The target is a DUF2461 domain-containing protein from a Clostridiales bacterium.

Target sequence: MTRMFQGFTEETIRFFLDIRFHNEVSFYRAHEDEYRKHVKEPFYQFIDSLAETMLSISPDIETRPSKCLARLRRDTRFTKDKSPFRDHLWLLFRRGGEMREGSVMYWFELGPDRLVWGLGFWGQNRPAMDALRKRMEEKPQEVRKVLRQCGIPDDTLHLFGDSYQRMKPPAGMPLELAMLYPLKEIYVQRVNIPFEACYQSSLSEIVAKDFLRLKPLYLLLRSAADEGRAQLDA

Starting nanobody, numbered sequentially along the chain: QVQLVESGGGLVQPGGSLRLSCAASGFTFSKYDMNWYRQVPGQGLEWVTSIEVLGYTNYADSVKGRFTVSRDNPKSTVSLQMNSLKPEDTGVYYCMAVRGPVSREDHWGQGTQVTVSS

Computed backbone of the complex, before any changes:
């Protein structure tokens, strides 16, 4: 029986700081119970607390905690940083069985310096963004409707992404689309939240509400990614 | 070619003030949340403060009311104004940059020493 999520704790944050300072296998093995109790279990409870919302967004989203939570151990074979463990963790909600690279995903991330969540791509997906740009050109009102249904951007959920310098939106494109047209990637992120919110059981309600609010955009981006993939095969 | 360079550290008496600066290059600074950490002698790494891309700030309880973080996106700098310094504030101060989605690789500076002693 899974316990209800009651908030992360200061011990959660302490573990992340301690593993950063003592980023060695011997330290981890001596403190593995602290990881399970103060990090893994609260993350699992948190994922479980969001599962009903995620399935209401799309029934094919994977919600099993072990499939959503990042592993604490890093794969360092191809990185400059050889530290064996992460000092922060994230969870992803995305379509089950889908390749992670380029996928549209909801994420939540916690560490000593970060309490963030939102919707975006794992990595970049140029074909998805090209498909989205084509929709902005051909069916601009459908894209505008999605942004308006989500109510974004506003002072809690903000749109981000780097832009191509030489890509110009077509003349006459509505401003809210013209601003998105040159983006290499688009993501939406919660802003202006006090860090202390991570210690409250109400964090689940806040995150669930934000994720549900982004459902129209999630479906738009996922459809664009599917279209972009199909066009590469053509 | 990513680089974060801290400056402004030094020796100061208890009750004094210092202003740290961190200059960024090699990435789009305005898209990153910025953080200050400190390494206290004989203790672990401690988060001090953060400032989000849009200016929202968070502070560790031990520094609230004494430290103020700010950013200047046109100059690609983040600053930390430290007032009413205590011996406990002694340490090496690092700036660090994070952006979404999913922070798989952070950018860290080399650090600047702050020593508070009489």
């Amino acid at each position: 029986m899974t316990r209800m999520f009651q908030g992360f704790t200061e011990e959660t944050i302490r573990f992340f700081l301690d593993i950063r300072f003592h980023n060695e296998v011997s330290f981890y093995r001596a403190h593995e119970d602290e990881y399970r109790k103060h990090v893994k279990e609260p993350f699992y409870q948190f994922i479980d607390s969001l599962a009903e919302t995620m399935l209401s967004i799309s029934p094919d989203i994977e919600t099993r905690p072990s499939k959503c939570l990042a592993r604490l151990r890093r794969d360092t074979r191809f990185t400059k940083d050889k530290s064996p463990f992460r000092d922060h963790l994230w969870l992803l909600f995305r379509r089950g069985g889908e390749m992670r690279e380029g996928s549209v995903m909801y994420w939540f991330e916690l560490g000593p310096d970060r309490l963030v969540w939102g919707l975006g791509f794992w990595g970049q997906n140029r074909p998805a963004m090209d498909a989205l740009r084509k929709r902005m050109e051909e069916k601009p009102q459908e894209v505008r409707k999605v942004l308006r249904q989500c109510g974004i951007p506003d002072d809690t959920l903000h749109l981000f992404g780097d832009s191509y310098q030489r890509m110009k939106p077509p003349a006459g494109m509505p401003l809210e689309l013209a601003m998105l047209y040159p983006l290499k990637e688009i993501y939406v992120q919660r802003v202006n939240i006090p860090f202390e919110a991570c210690y409250q059981s109400s964090l689940s309600e806040i995150v669930a509400k934000d994720f549900l609010r982004l459902k129209p955009l999630y479906l738009l981006l996922r459809s664009a990614a599917d279209e972009g993939r199909a066009q590469l095969d053509a | 070619q990513v680089q974060l360079v801290e400056s402004g550290g030094g020796l100061v008496q208890p009750g004094g003030s210092l202003r740290l600066s961190c200059a960024a290059s090699g990435f789009t600074f305005s898209k990153y949340d910025m953080n200050w950490y400190r390494q206290v002698p004989g203790q672990g790494l401690e988060w001090v403060t953060s400032i989000e891309v849009l200016g929202y700030t968070n502070y560790a309880d031990s520094v609230k009311g004494r430290f103020t973080v700010s950013r200047d996106n046109p100059k690609s700098t983040v600053s930390l104004q430290m007032n009413s310094l205590k011996p406990e504030d002694t340490g090496v101060y690092y700036c660090m940059a994070v952006r979404g989605p999913v922070s798989r690789e952070d950018h860290w500076g080399q650090g600047t020493q702050v020593t508070v002693s009489s």

All structures and binding effects described here are computed, and none has been measured.

D33F with R99N is predicted to diminish affinity. In the binder's CDR1, Asp33 only grazes target Gln189, while Phe33 rests against both Gln189 and Val116. In CDR3, however, Arg99 gives up its salt bridges to target Asp162 and Glu185, and the short, neutral Asn99 merely brushes Arg114. The lost charge pairing probably outweighs the new packing, though the two mutations are not separated.

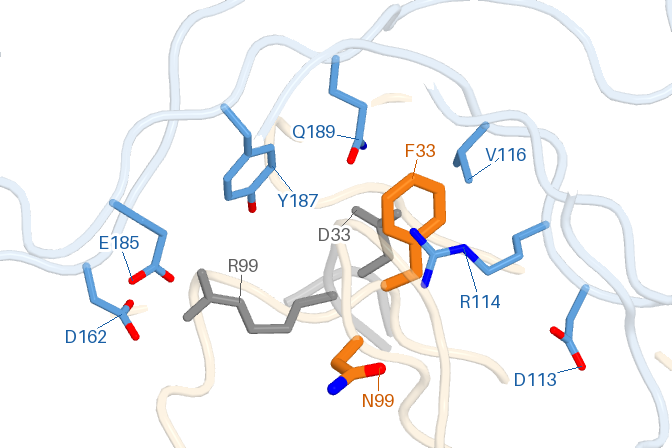
D33F and R99N near target Val116, Asp162, Glu185 and Gln189, with old side chains gray, new ones orange and target residues blue. These views use one predicted model apiece and draw its polar contacts as dashes; the text follows the consensus of the predictions, so the two can differ.

The binder with Y56L, R99H and G100W is predicted to fall far short of the running best, which is still the starting design. It has no reliable modelled pose. The mutations remove the CDR2 ring lying on target Asn192, Ile193 and Pro194, take away the Arg99 salt bridges, and add a very large side chain where Gly100 makes a backbone hydrogen bond to target Tyr187. Any of these could be responsible.

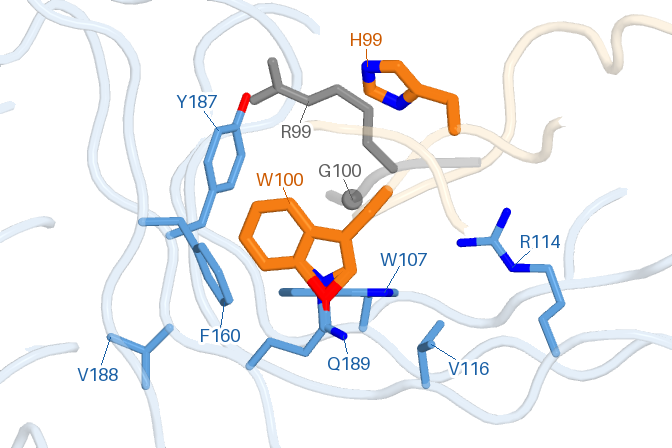
R99H and G100W near target Trp107, Arg114, Val116 and Tyr187.

With D33H and R99K, predicted binding drops sharply, and the model cannot place the binder with confidence. Lysine keeps the positive charge at 99 but lacks arginine's broad guanidinium group for bridging target Asp162 and Glu185. Charge alone may be insufficient, although His33 could also be at fault.

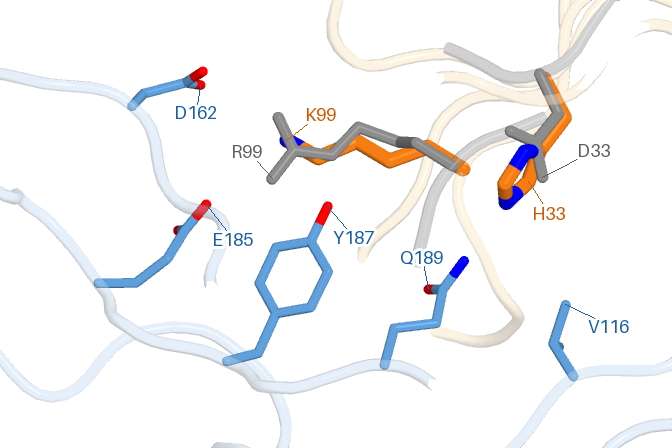
D33H and R99K, laid onto the earlier design's pose, near target Asp162, Glu185 and Gln189.

For D106E, the predicted call is enhanced binding. Asp106, in CDR3, pairs with target Arg114 but also sits near the like charges of Asp87 and Asp113. The longer Glu106 holds no persistent contact in this model. Meanwhile, binder Arg104 takes over the salt bridge to target Glu185 from Arg99, and binder Lys31 gains one to Asp162. Relief of repulsion and this rearrangement may explain the gain, though other contacts are lost. This variant becomes the running best.

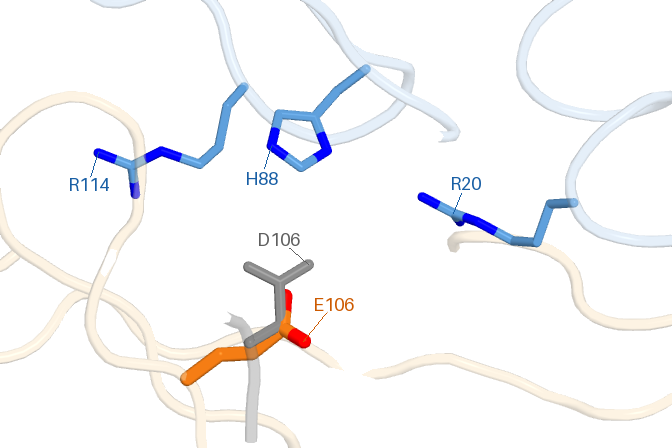
D106E near target Arg20, His88 and Arg114.

Computed for L54P, N58K and R104I together: much weaker binding. In CDR2, Pro54 keeps leucine's contacts with target His158 and Val191 and adds Phe160. Lys58, however, loses asparagine's hydrogen bond to the backbone of target Phe195, and Ile104 cannot pair with Glu185, which returns to binder Arg99. Binder Lys31 also lets go of target Asp162. The lost polar contacts look the likelier cause.

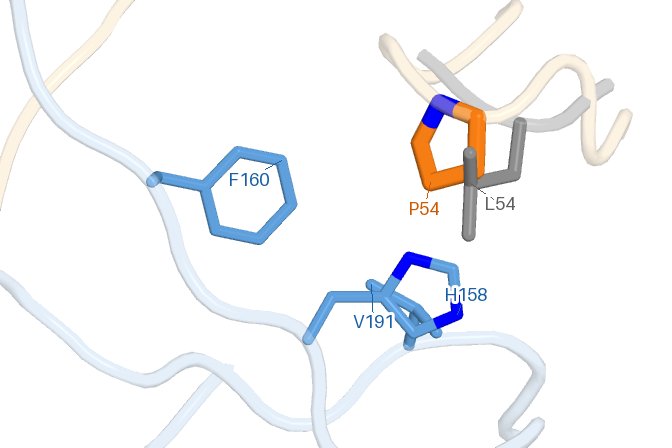
L54P beside target His158, Phe160 and Val191.

N58W with R104Y seems, in the prediction, to diminish affinity severely, and no dependable pose emerges. Large aromatic rings replace the binder's hydrogen bond to target Phe195 and its salt bridge to Glu185. The previous variant alters the same two positions, so at least one of them probably matters.

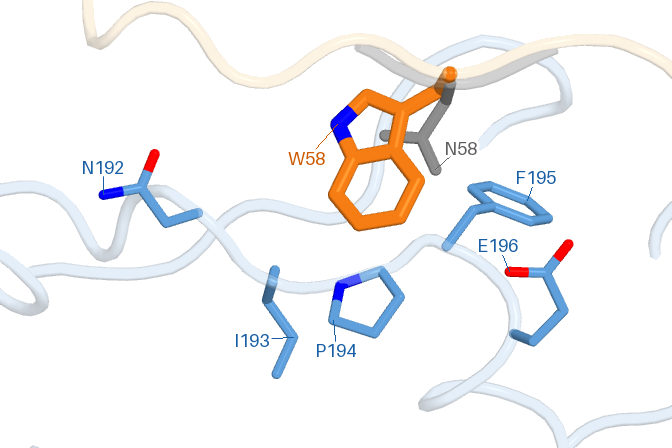
N58W, laid onto the earlier design's pose, near target Pro194, Phe195 and Glu196.

The binder with N35V, L54P and V98T roughly matches the running best in predicted binding. Pro54 again covers target His158 and Val191. Val35 drops a faint contact with target Asp113, and Thr98 loses valine's packing against Arg114. These modest substitutions appear tolerable together, which points away from proline as the cause of the earlier large loss. None is carried forward.

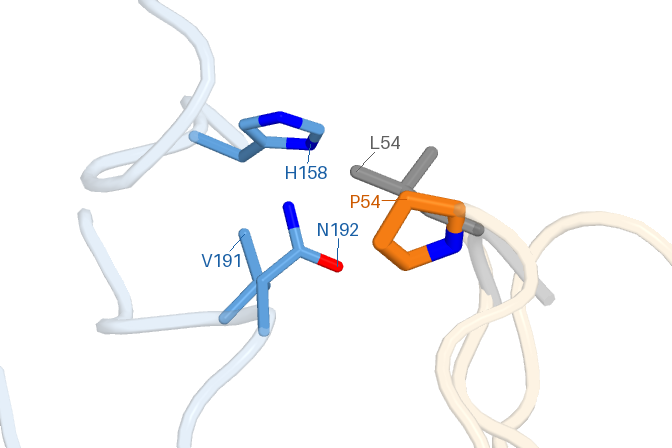
L54P beside target His158, Val191 and Asn192.

With S103I, predicted binding goes down. Ser103, in CDR3, hydrogen-bonds to target Glu109 and Arg114, whereas isoleucine has no polar group on its side chain and settles against Trp122. Neighboring binder Arg104 switches from target Glu185 to Glu109, coming close to the like charge of Arg114. Hydrophobic contact apparently does not make up for the disrupted polar network.

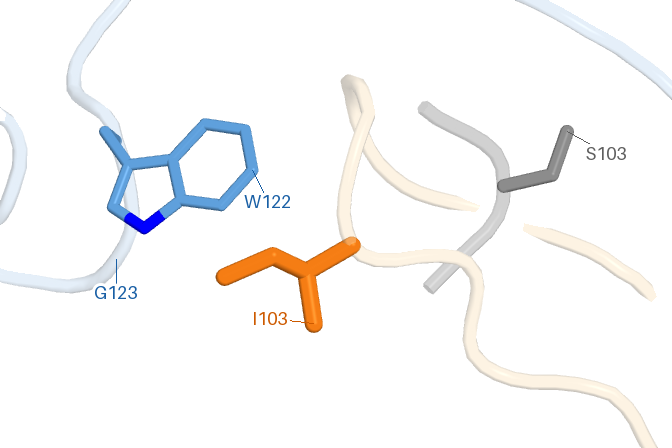
S103I near target Trp122 and Gly123, with the old binder laid onto the new pose.

For V98E, the predicted call is greatly reduced binding, with no trustworthy pose. Val98, at the base of CDR3, lies against target Arg114. Glutamate might look like a partner for that arginine, but target Asp113 is also close. Since threonine is tolerated here in an earlier combination, the added charge or length is the likely problem.

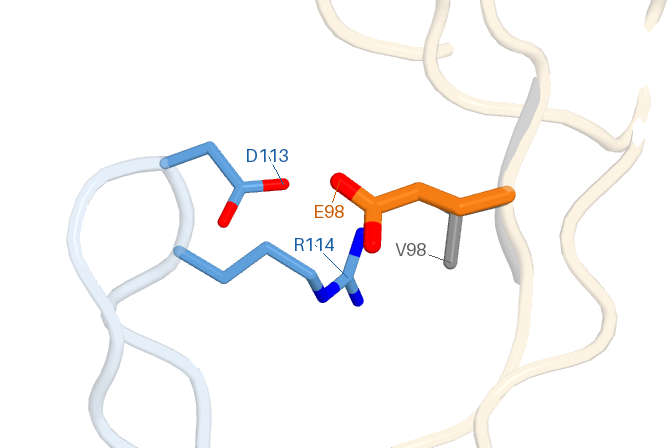
V98E, laid onto the earlier design's pose, beside target Asp113 and Arg114.

Computed for G100L with V102L: tighter binding. Gly100 is by now only brushing target Tyr187, and Leu100 supplies a side chain that meets Val116. Leu102 keeps valine's contacts with target Trp90, Trp107 and Trp122 and its backbone hydrogen bond to Glu109, while also reaching Leu92 and Met105. Both mutations plausibly fill this hydrophobic face of the target's sheet more completely, though their shares are unknown. Both enter the running best.

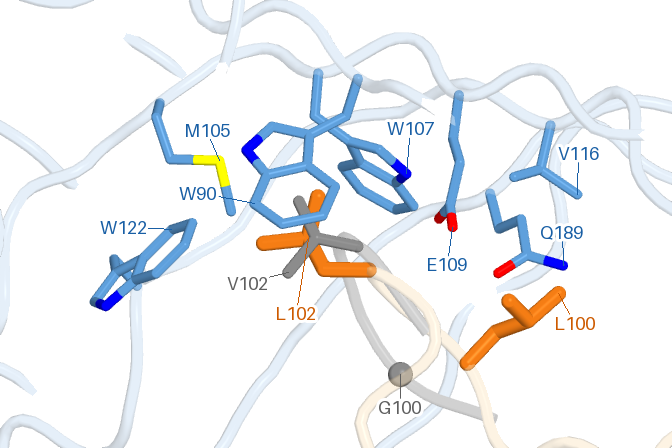
G100L and V102L among target Trp90, Met105, Trp107, Val116 and Trp122.

E52Q, S103Q and R104D together are predicted to enhance affinity. In CDR2, Gln52 grazes target Asn192 just as glutamate does. Gln103 gives up serine's hydrogen bonds to target Glu109 and Arg114 and makes a backbone hydrogen bond to His88, so those serine bonds are evidently replaceable. The charge reversal at 104 exchanges the salt bridge to target Glu185 for packing and a salt bridge with Arg86. That new pairing is a plausible source of the gain, and all three mutations are carried forward.

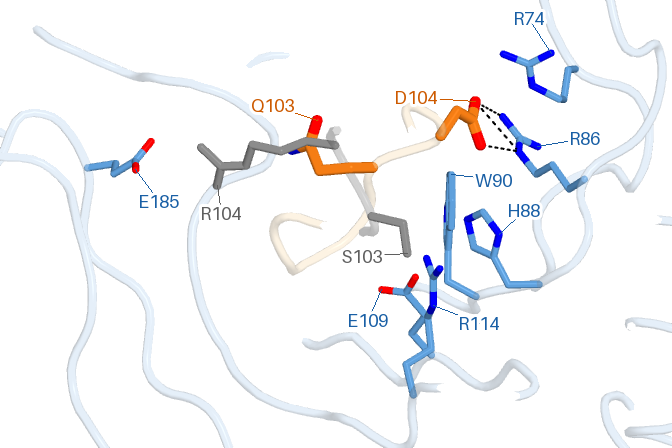
S103Q and R104D near target Arg86, His88, Glu109, Arg114 and Glu185.

The binder with D104A is predicted to underperform the running best. Alanine loses the contact with target Arg86 and only skims Arg114, and the backbone hydrogen bond from binder Gln103 to target His88 disappears too. This single mutation supports a real contribution from Asp104, which may also hold the adjacent backbone in place.

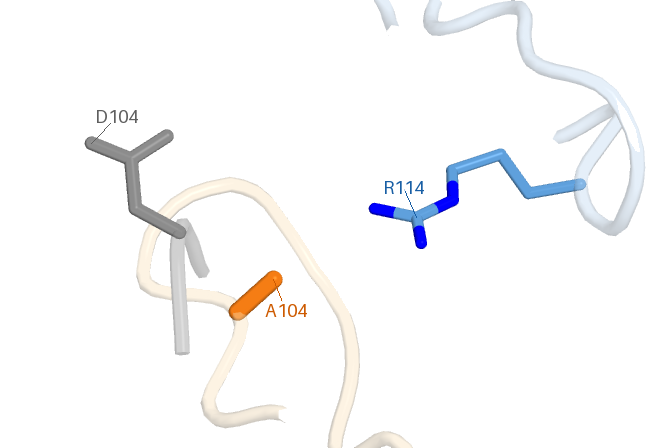
D104A near target Arg114, with the old binder laid onto the new pose.

With N35F, predicted binding falls steeply, and the model finds no convincing pose. Binder Asn35 sits against target Asp113. Valine is tolerated at 35 in an earlier combination, so the trouble is more likely the ring's bulk than the loss of the amide.

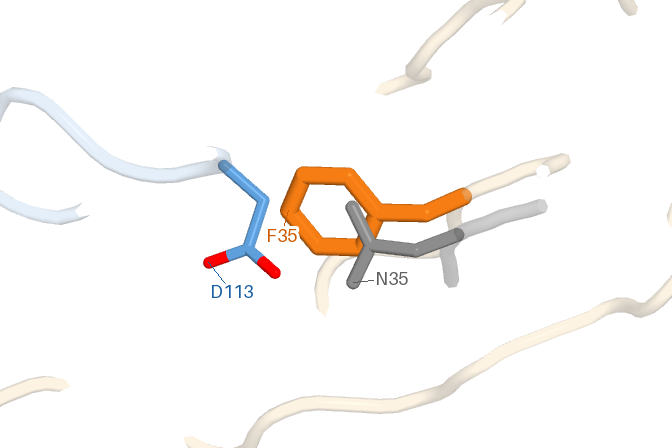
N35F beside target Asp113.

For L100Y, the predicted call is reduced binding. Tyr100 retains leucine's contacts with target Arg114 and Val116, adds Glu109 and Gln189, and forms a backbone hydrogen bond to Tyr187. Yet binder Gln103 again loses its bond to target His88. The contacts do not clearly explain the loss, although the larger ring may displace the loop.

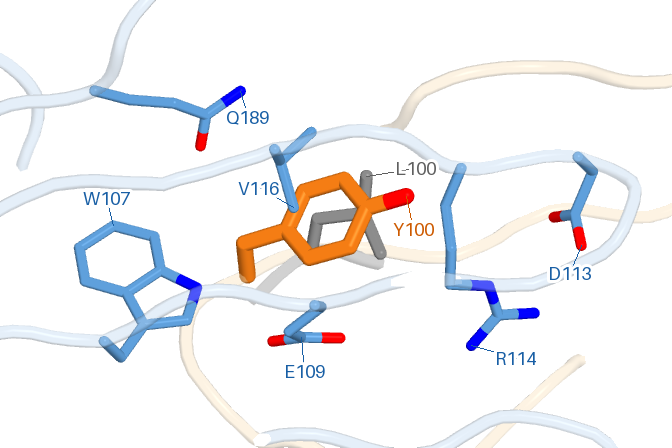
L100Y near target Glu109, Arg114, Val116 and Gln189.

Computed for K31H, Q52S and N58F together: far weaker binding, without a credible pose. His31 replaces the lysine paired with target Asp162, Ser52 shortens a side chain that scarcely reaches Asn192, and Phe58 cannot make asparagine's hydrogen bond to Phe195. Every variant that replaces Asn58 fares very poorly, but always with other mutations present.

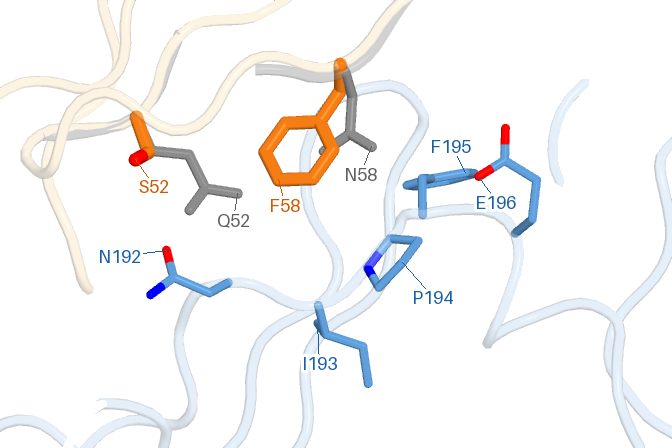
Q52S and N58F, laid onto the earlier design's pose, near target Asn192, Pro194 and Phe195.

S50G with D104I seems, by computation, to diminish affinity greatly. Ser50, in CDR2, has only a marginal contact with target Asp113, and neither new residue keeps a stable contact. The pairing with target Arg86 and the bond from binder Gln103 to His88 both vanish, as with D104A. The larger loss here could reflect isoleucine's branched bulk or added flexibility from glycine.

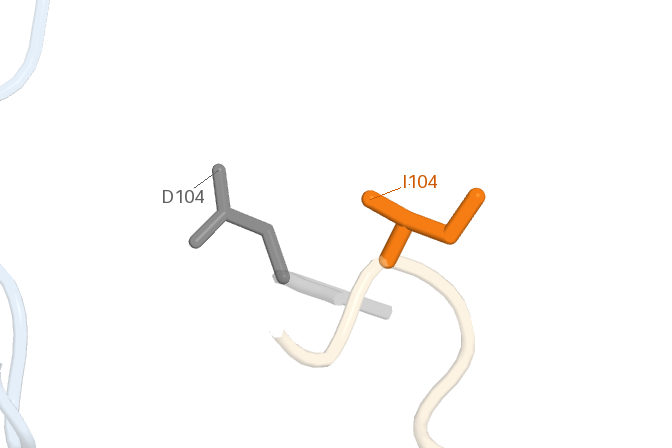
D104I, with the old binder laid onto the new pose and no target residue close enough to draw.

The binder with Y56F is predicted to bind about as well as the running best. Phenylalanine lies on target Asn192, Ile193 and Pro194 just as tyrosine does, suggesting that the ring does the work and the hydroxyl is dispensable. Tyr56 is retained.

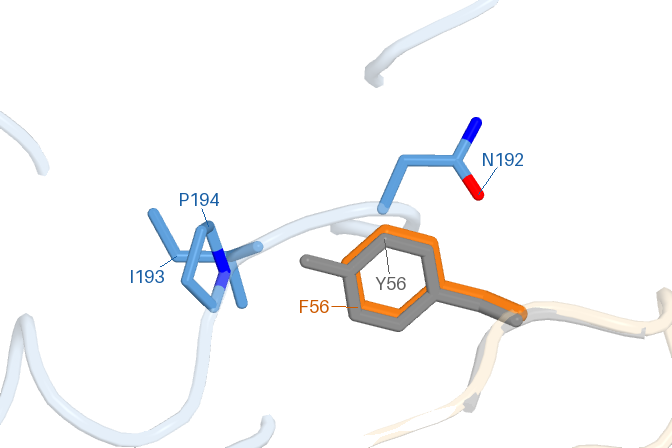
Y56F against target Asn192, Ile193 and Pro194.

The best design overall carries E52Q, G100L, V102L, S103Q, R104D and D106E. It is predicted to bind far better than the starting nanobody, and its interface is modelled with confidence.

Final sequence: QVQLVESGGGLVQPGGSLRLSCAASGFTFSKYDMNWYRQVPGQGLEWVTSIQVLGYTNYADSVKGRFTVSRDNPKSTVSLQMNSLKPEDTGVYYCMAVRLPLQDEEHWGQGTQVTVSS

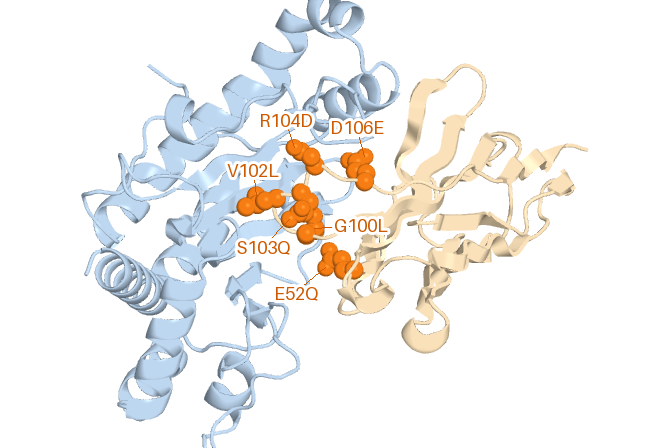
The final complex, with the target pale blue, the binder pale orange and side chains that differ from the start shown as orange spheres.

The predictions favor a binder that sets medium-sized hydrophobic side chains from CDR3 against the target's sheet. Leu102 covers target Trp90, Leu92, Met105, Trp107 and Trp122, Pro101 meets Trp107 and Tyr187, and Leu100 lies on Arg114 and Val116. Around this core, the favored charges are binder Lys31 and Arg99 facing target Asp162, Asp104 facing Arg86, and Glu106, which in the final model pairs with Arg20 and Arg114. Position 103 does best with a polar residue, and losing its backbone bond to target His88 repeatedly accompanies weaker predicted binding in variants of the final design.

In CDR2, the predictions favor a nonpolar residue at 54 against target His158 and Val191, an aromatic ring at 56 over Asn192 to Pro194, and asparagine at 58 for the backbone of Phe195. The untested framework residues Tyr37, Leu45, Trp47 and Trp108 cover the region around target Arg20 and Asp113.

Single mutations argue against a bulky ring at binder position 35, glutamate at 98, tyrosine at 100, isoleucine at 103 and removal of the acid at 104. Replacing Arg99 or Asn58 also looks unfavorable, though that evidence comes only from combined mutations.